# Side-chain replacements in a minibinder for a Rhodococcus anti-sigma factor

The target was an anti-sigma factor from Rhodococcus, or possibly one domain of it. Its site was a largely helical surface bearing both hydrophobic and charged side chains, and the binder was a 67-residue miniprotein that met it with two helices.

Target sequence: MTTFDRSISTPLTRMAELTVPAVPSQLGVLRAVTRLGARQLRLSNDARADLVLAVDEAAGTLLGIARSPSSLSCTLEITTGEVFTAAVSATAREPLGPTTCSFEWFVLQALVDGVTVEQCPQVGNDNWSVRIVLEKALGTA

Starting binder sequence: SNLDAIASAYKKGKALLEGYDKWLERRYESLKGMSEEDRELVLFRMEKVAEPVEVVKEAVEAIEKAQ

Here is the predicted structure of the unmutated complex.
């Protein structure tokens, strides 16, 4: 039974991955890559600014708990047709807690459509793997 | 109780407003290290963060006036 699987005008999915030292001076690289991705999708100035600020906030939040020295990793995924996803991760000395994220969490929720935290303790040490996933629905008009 | 819920919401609202003030200080400080393009984007969108904060300010003020 052959299906009519048409990827019906769906844009090609794209990914960017980068890893930088977990220090404040490297946040500009994350902002630049996010800005370039948003330009390729021809997002409105508003949506582009929202994404850049959201990535900056998420990465800055992770810097506050990151081991020293360590790296920030960022993955940008452009789901064909509808959704931009940015995921920022770090090796942290502690998990994100409600009180450490109260206003920053509010900021992220004001800028994007979905915010998810994925965190777990690493095996064999006192570190945590912490990842913040940001989703922005981009509209087709 | 309803009074406990209102008191809890008021306390959370006041804490959020204090967090906003601290967040603003951090944002203005971080702008010093940004490129001109990044600075313009961040400043432009800080107003989007202010919109829901204004809603919280109005709610807190309403509770205070009802005292």
């Amino acid at each position: 039974m052959t299906t009519f699987d048409r990827s019906i005008s769906t844009p090609l999915t794209r990914m960017a991955e980068l890893t930088v030292p977990a220090v404040p001076s490297q946040l500009g690289v994350l902002r630049a890559v996010t800005r370039l991705g948003a330009r390729q999708l021809r997002l409105s100035n508003d949506a582009r600014a929202d994404l850049v600020l959201a990535v900056d906030e998420a990465a800055g939040t992770l810097l506050g708990i990151a081991r020293s020295p360590s790296s920030l990793s960022c993955t940008l995924e452009i789901t064909t047709g509808e959704v931009f996803t940015a995921a920022v991760s770090a090796t942290a000395r502690e998990p994100l807690g409600p009180t450490t994220c109260s206003f920053e969490w509010f900021v992220l929720q004001a800028l994007v459509d979905g915010v998810t935290v994925e965190q777990c303790p690493q095996v064999g040490n006192d570190n945590w793997s912490v990842r913040i996933v940001l989703e922005k629905a981009l509209g087709t008009a | 109780s309803n009074l406990d819920a209102i008191a809890s919401a008021y306390k959370k609202g006041k804490a959020l407003l204090e967090g906003y003030d601290k967040w603003l200080e951090r944002r203005y400080e971080s702008l010093k290290g940004m490129s001109e393009e990044d600075r313009e984007l961040v400043l432009f969108r800080m107003e989007k963060v202010a919109e829901p904060v204004e809603v919280v300010k109005e709610a807190v003020e309403a509770i205070e006036k009802a005292q």

All structures and binding effects here were computed, and none was measured. Each mutant was built from the incumbent, the best design so far, and compared with it.

## W23V/E37D

On binder helix 1, W23 hydrogen-bonded to target E57 and lay against target F103 and V107. On helix 2, E37 formed salt bridges with target R35 and R39. The predicted verdict was a large loss, and the starting design stayed.

The mutant could not be placed reliably on the target. Valine lacks tryptophan's broad ring and hydrogen-bond donor, and aspartate has less reach than glutamate, so either replacement could have been responsible.

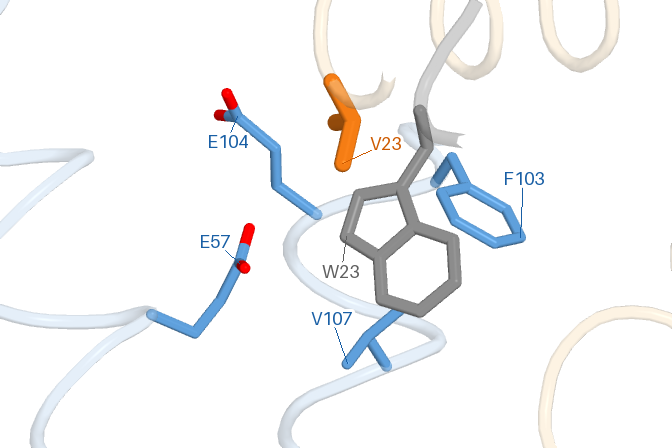
W23V beside target E57, F103, E104 and V107, with the old side chain gray, the new one orange and target residues blue. In every panel, a dashed line is a polar contact in that particular model; a bond that most other predictions lack is treated as absent in the text.

## L16I/Y20V/K48R

Binder L16 and Y20, on helix 1, both touched target F103, with L16 also reaching F106. K48, on helix 2, paired with target D50 and lay near target L111 and K136. In summary, the prediction was a setback, and the mutant was dropped.

Its binding arrangement was again uncertain. Two β-branched residues may have fitted the helix and the target's aromatic rings poorly, but no replacement could be singled out.

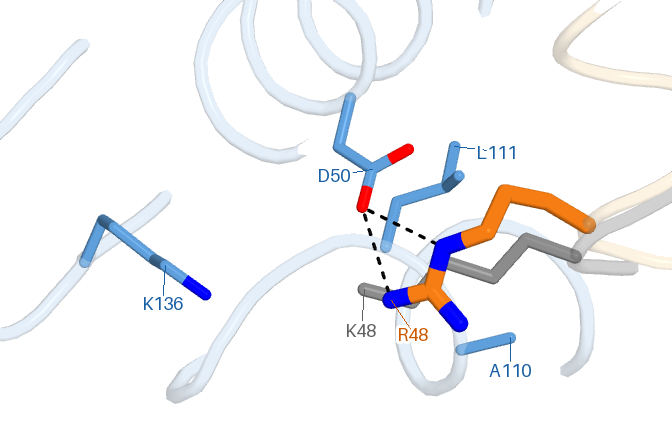
K48R with target D50, A110, L111 and K136.

## Y20R/E37R

Binder Y20 rested on target F103, while E37 paired with target R35 and R39. In silico, affinity declined relative to the incumbent, which was retained.

R20 still touched F103, but R37 made no lasting contact, and binder V49 shifted from target F103 to L111. Placing a positive charge opposite two arginines was a plausible cause, though Y20R may have contributed.

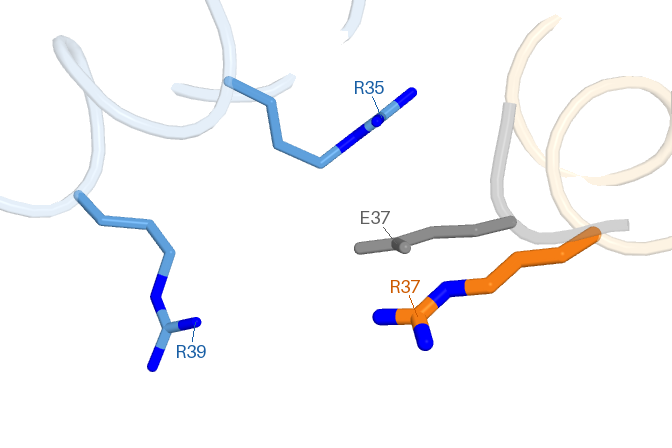
E37R with target R35 and R39.

## R27K

Binder R27, on helix 1, formed salt bridges with target D56 and E57. With lysine in place, the target was predicted to be engaged better, and this mutant became the incumbent.

K27 made the same salt bridges. Both residues complement this acidic pair, and the contacts did not explain the difference.

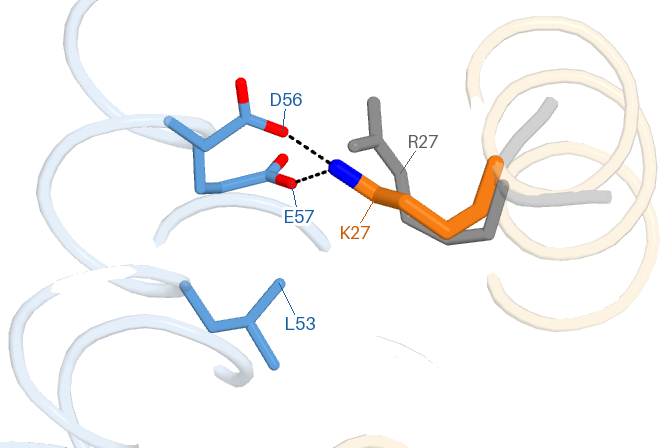
R27K with target L53, D56 and E57.

## F44K/R45M

On binder helix 2, F44 grazed target D46, while R45 lay against target A49 and paired with D46 and D50. Swapping in F44K/R45M gave a stronger predicted binder, and both replacements were kept.

K44 had no persistent partner, but M45 and binder L41 now both touched target L53. Binder K27 lost its bridge to target D56, and binder V53 lost target F106. Hydrophobic packing around target L53 may have outweighed the lost contacts, although the replacements were not tested separately.

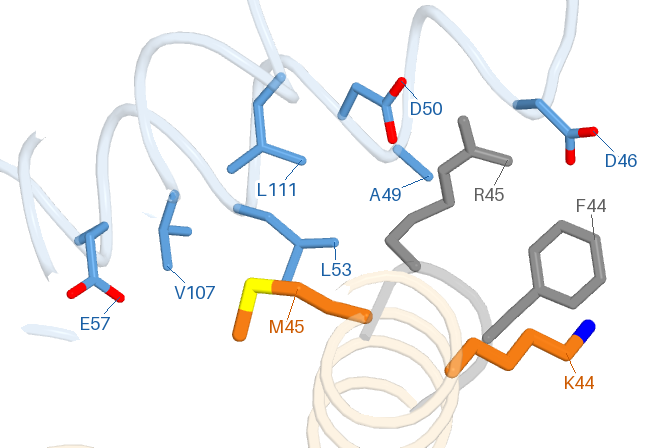
R45M and F44K with target D46, A49, D50, L53, V107 and L111.

## V49M/A66L

Binder V49, on helix 2, touched target F103, whereas A66, near the chain's end, had no target partner. Once these replacements were engineered in, the binder was predicted to be a tighter partner, and it became the incumbent.

M49 reached target F106 and V107, while L66 stayed out of contact. Methionine's longer, flexible chain probably filled this hydrophobic patch better, though a contribution from A66L remained possible.

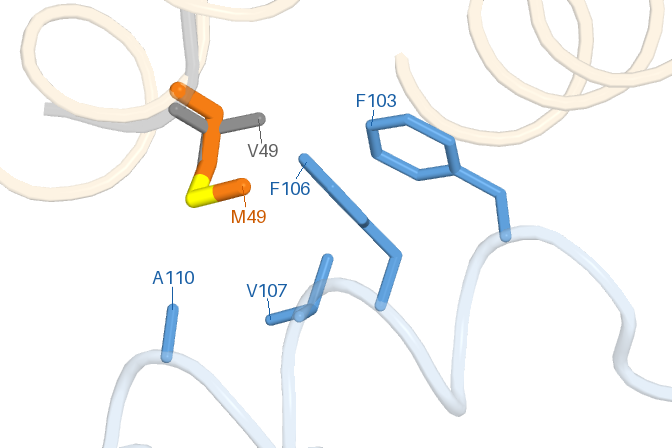
V49M with target F103, F106, V107 and A110.

## K12I/G19A

On binder helix 1, K12 made no lasting target contact and G19 brushed target S102 and F103. The computed verdict was neutral, so the incumbent stood.

I12 found no partner, and A19 only brushed the same residues. The added methyl group seemed tolerated without providing useful packing.

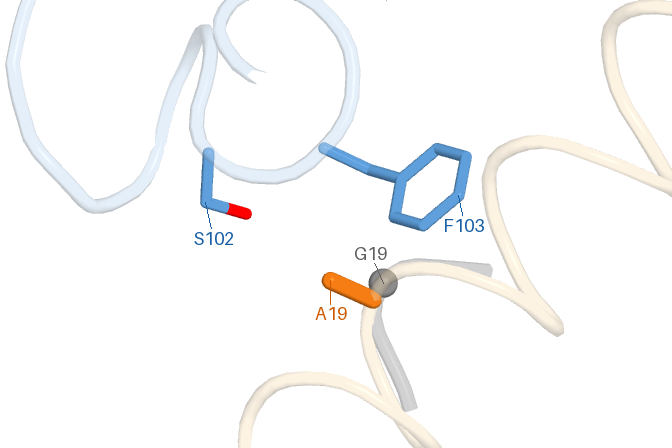
G19A with target S102 and F103.

## L41A

Binder L41, on helix 2, sat against target A49 and L53. This replacement amounted to a predicted setback and was discarded.

A41 kept L53 but lost A49, while binder M45 picked up target L111. As the only change, it gave clean evidence that leucine's bulk mattered here, probably by covering hydrophobic surface beyond alanine's reach.

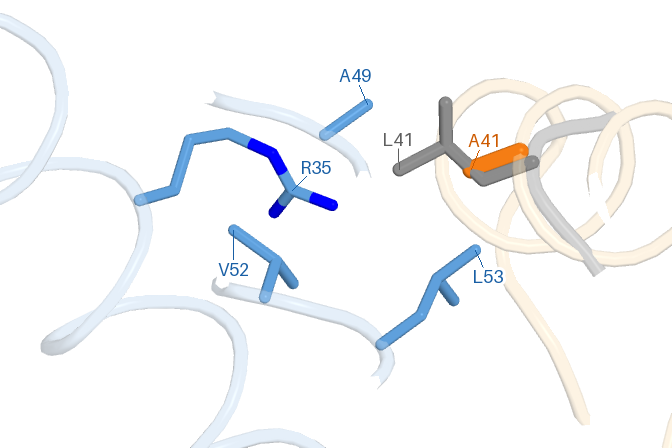
L41A with target R35, A49, V52 and L53.

## M45L/P52A/A59L

Along binder helix 2, M45 touched target L53, P52 touched target F106, and A59 had no partner. In silico, affinity improved over the incumbent, and all three replacements were carried forward.

L45 spanned target L53 and V107, A52 kept F106, and L59 made no steady contact. Leucine may have fitted the hydrophobic surface more closely, and removing proline may have regularized the helix, but the credit could not be divided.

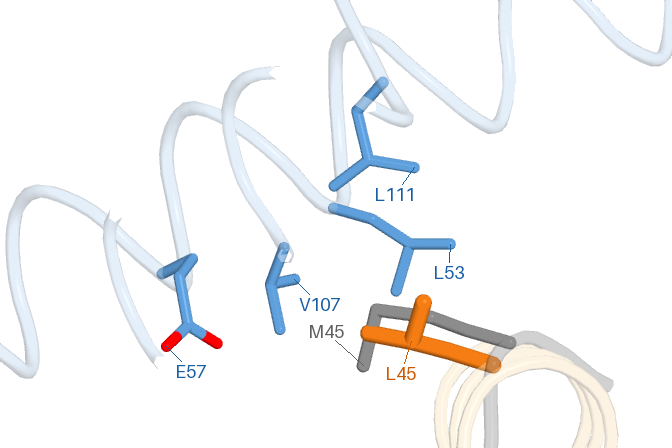
M45L with target L53, E57, V107 and L111.

## L16I/M49V

Binder L16 lay against target F103 and F106, and M49 touched both of these plus V107. With L16I/M49V in place, modelled engagement was worse, and the incumbent stayed.

I16 kept both contacts, but V49 reached only F103, and binder A52 lost F106. This pointed toward the shortened side chain at position 49 as the likelier cause.

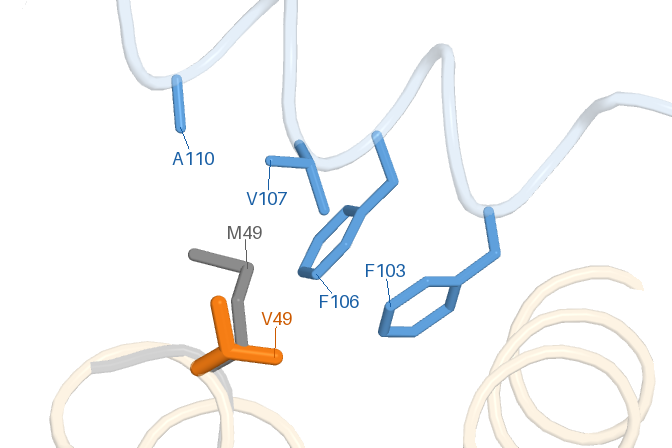
M49V with target F103, F106, V107 and A110.

## L16I/L31A

Binder L16 touched target F103 and F106, while binder L31, on helix 1, had no target partner. Swapping in this pair left an equally good predicted binder, and it was not adopted.

I16 preserved both contacts, and A31 made none. Unless the two effects cancelled, isoleucine was acceptable at position 16, which strengthened the case against M49V in the preceding mutant.

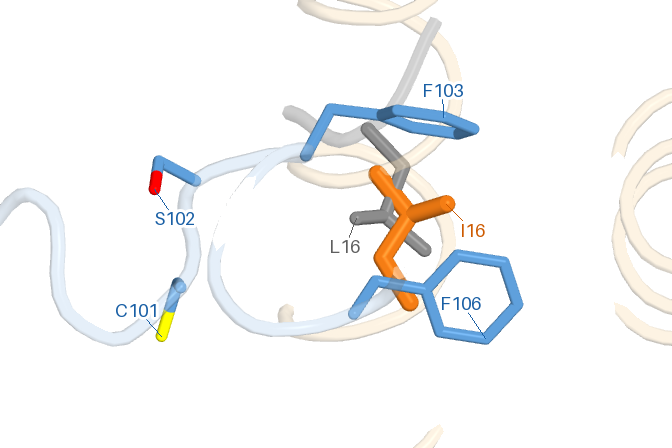
L16I with target C101, S102, F103 and F106.

## E51K

Binder E51, on helix 2, had no steady contact with the target. With lysine engineered in, the binder was predicted to be an unchanged partner, so the incumbent remained.

K51 made no contact either. The charge reversal probably mattered little because no target residue was close by.

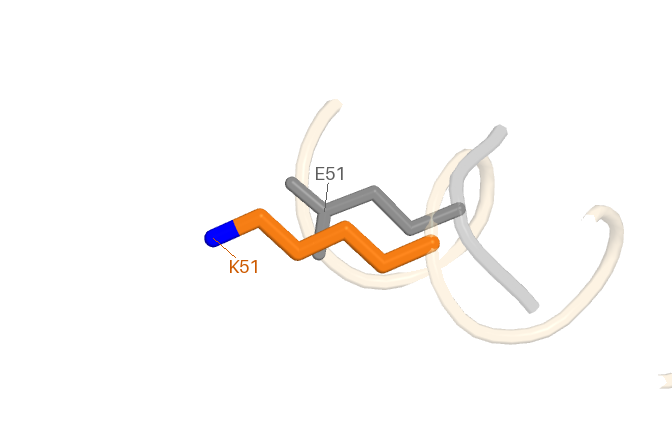
E51K, with no target residue near enough to be drawn.

## L16I/V42M/M49V

Binder L16 and M49 shared target F103 and F106, with M49 also reaching V107. Binder V42, on helix 2, grazed target L53. The predicted verdict was a loss, and the mutant was set aside.

M42 settled against target L53, but I16 and V49 kept only F103, and binder L41 lost its contact with target V52. The extra packing at position 42 apparently could not offset thinner coverage around F106 and V107.

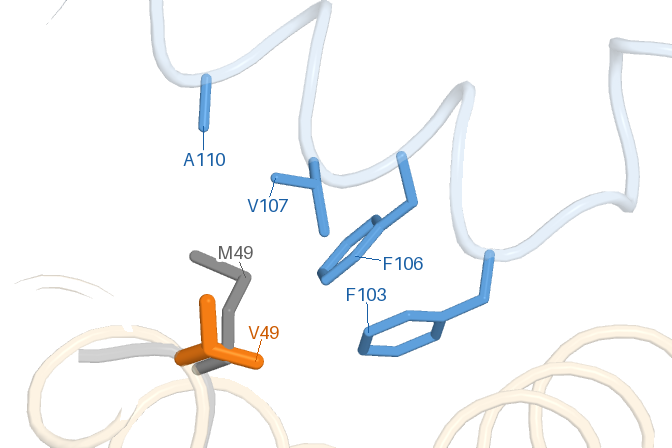
M49V with target F103, F106, V107 and A110.

## R26N/L41F

Binder R26, on helix 1, formed a salt bridge with target E104, and L41 touched target A49, V52 and L53. Overall, the prediction was a setback, and neither replacement was kept.

N26 lost the bridge, while F41 lay against target R35 and A49, giving up V52 and L53. The missing charge, a ring ill-suited to leucine's niche, or both could have accounted for the decline.

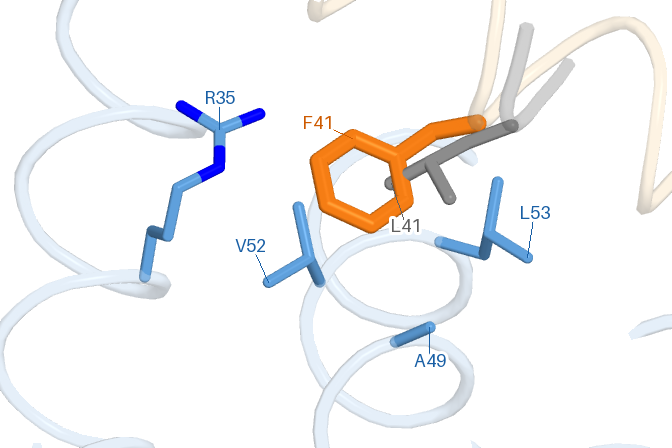
L41F with target R35, A49, V52 and L53.

## G19A/R26E/L45K

Binder G19 brushed target F103, R26 paired with target E104, and L45 spanned target L53 and V107. In silico, affinity fell far below that of the incumbent, which was retained.

A19 grazed target C101 and F103, E26 put a negative charge beside E104, and binder M34, in the loop, lost target R31. K45 kept leucine's contacts, adding a hydrogen bond to the backbone of target L53 and salt bridges with target D56 and E57. Repulsion at position 26 and the cost of partly burying a charge at 45 were both plausible causes.

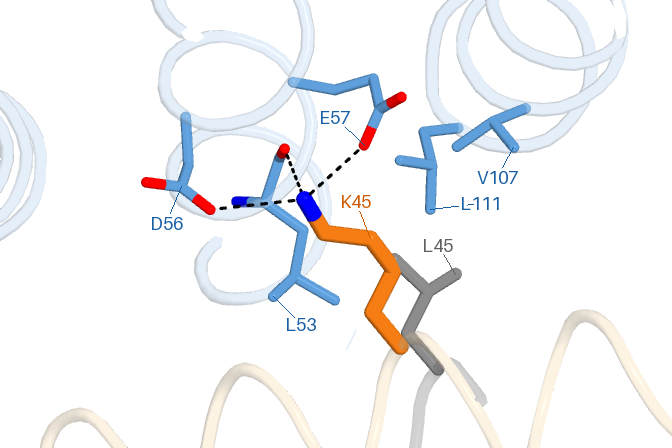
L45K with target L53, D56, E57, V107 and L111.

## W23L/L45D

Binder W23 hydrogen-bonded to target E57 and covered target F103 and V107, while L45 touched target L53 and V107. With W23L/L45D in place, predicted engagement was far worse, and the mutant was rejected.

L23 kept only F103, D45 kept only L53, and binder M49 lost target F106. Both positions thus let go of V107, and aspartate brought a negative charge to a hydrophobic surface bordered by acidic residues. Either replacement could have been costly.

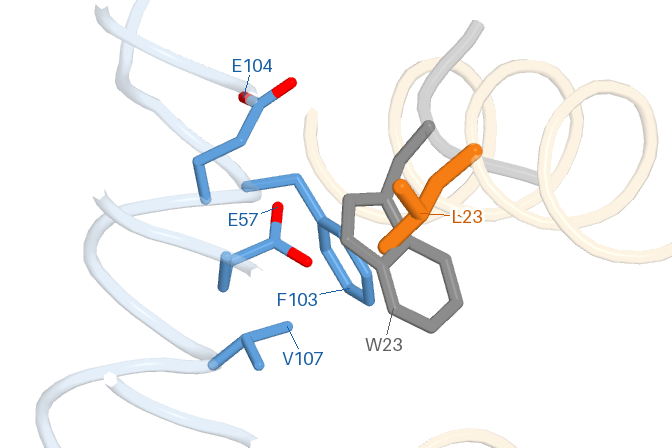
W23L with target E57, F103, E104 and V107.

## G19A/L45K

Binder G19 lightly touched target F103, and L45 rested on target L53 and V107. Swapping in these replacements left a far weaker predicted binder, so the incumbent stood.

A19 lay against F103, and K45 again added the backbone hydrogen bond and salt bridges to target D56 and E57. Since R26 was intact and G19A had seemed harmless earlier, lysine was the likely culprit. Its new polar contacts probably did not repay the cost of stripping water from its charge.

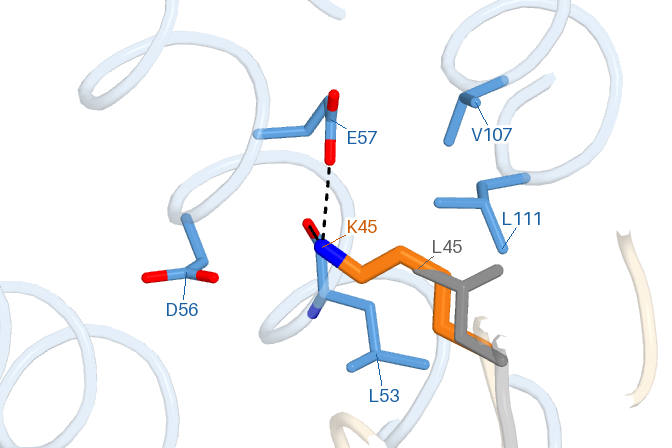
L45K with target L53, D56, E57, V107 and L111.

## K27R

Binder K27 paired with target D56 and E57. With arginine engineered back in, the binder was an essentially unchanged partner by prediction, and lysine stayed.

R27 formed the same bridges. Lysine's earlier advantage did not show in this background, suggesting that positive charge mattered more than which residue supplied it.

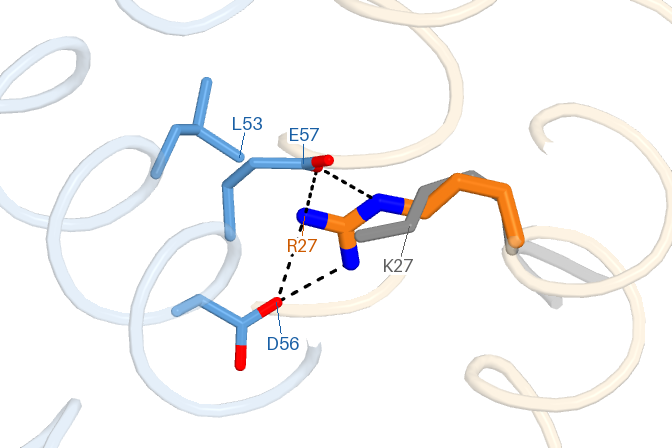
K27R with target L53, D56 and E57.

## D21P

Binder D21, on helix 1, had no lasting target contact. The predicted verdict was a gain, and the mutant became the incumbent.

P21 had no target partner either, so the contacts did not explain the result. Proline usually disrupts or bends a helix. It may have adjusted how helix 1 met the target, but that remained speculation.

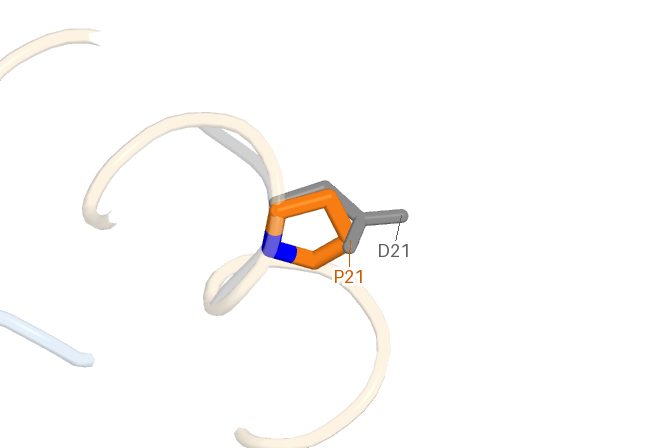
D21P, with no target residue near enough to be drawn.

## The resulting design

The D21P mutant was the best design overall and was predicted to bind far better than the start, with a confidently modelled interface. It carried D21P/R27K/F44K/R45L/V49M/P52A/A59L/A66L.

Final binder sequence: SNLDAIASAYKKGKALLEGYPKWLERKYESLKGMSEEDRELVLKLMEKMAEAVEVVKELVEAIEKLQ

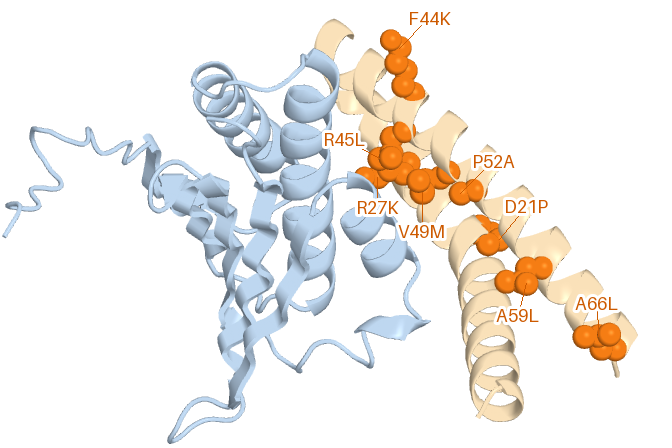
The whole final complex, with the target pale blue, the binder pale orange and side chains that differ from the start as orange spheres.

## What this target wants from a binder

The predictions favored continuous hydrophobic cover over target L53, F103, F106 and V107. In the binder, that meant leucine at 41, an uncharged aliphatic chain such as leucine at 45, and methionine's reach at 49. Position 16 appeared to accept leucine or isoleucine, and Y20, A52 and V53 completed the cover of the target's phenylalanines. Binder W23 combined packing with a hydrogen bond to target E57, and both mutants that replaced it fared far worse, though each carried another change.

Around this core, the predictions favored complementary charges: arginine at binder position 26 for target E104, lysine or arginine at 27 for target D56 and E57, and acidic residues at 37 and 38 for target R35 and R31.

They argued against shrinking binder positions 23, 41 or 49 and, less cleanly, against an aromatic ring at 41 or charge reversals at 26 and 37. Above all, they disfavored a charged side chain at position 45, even one that formed new salt bridges.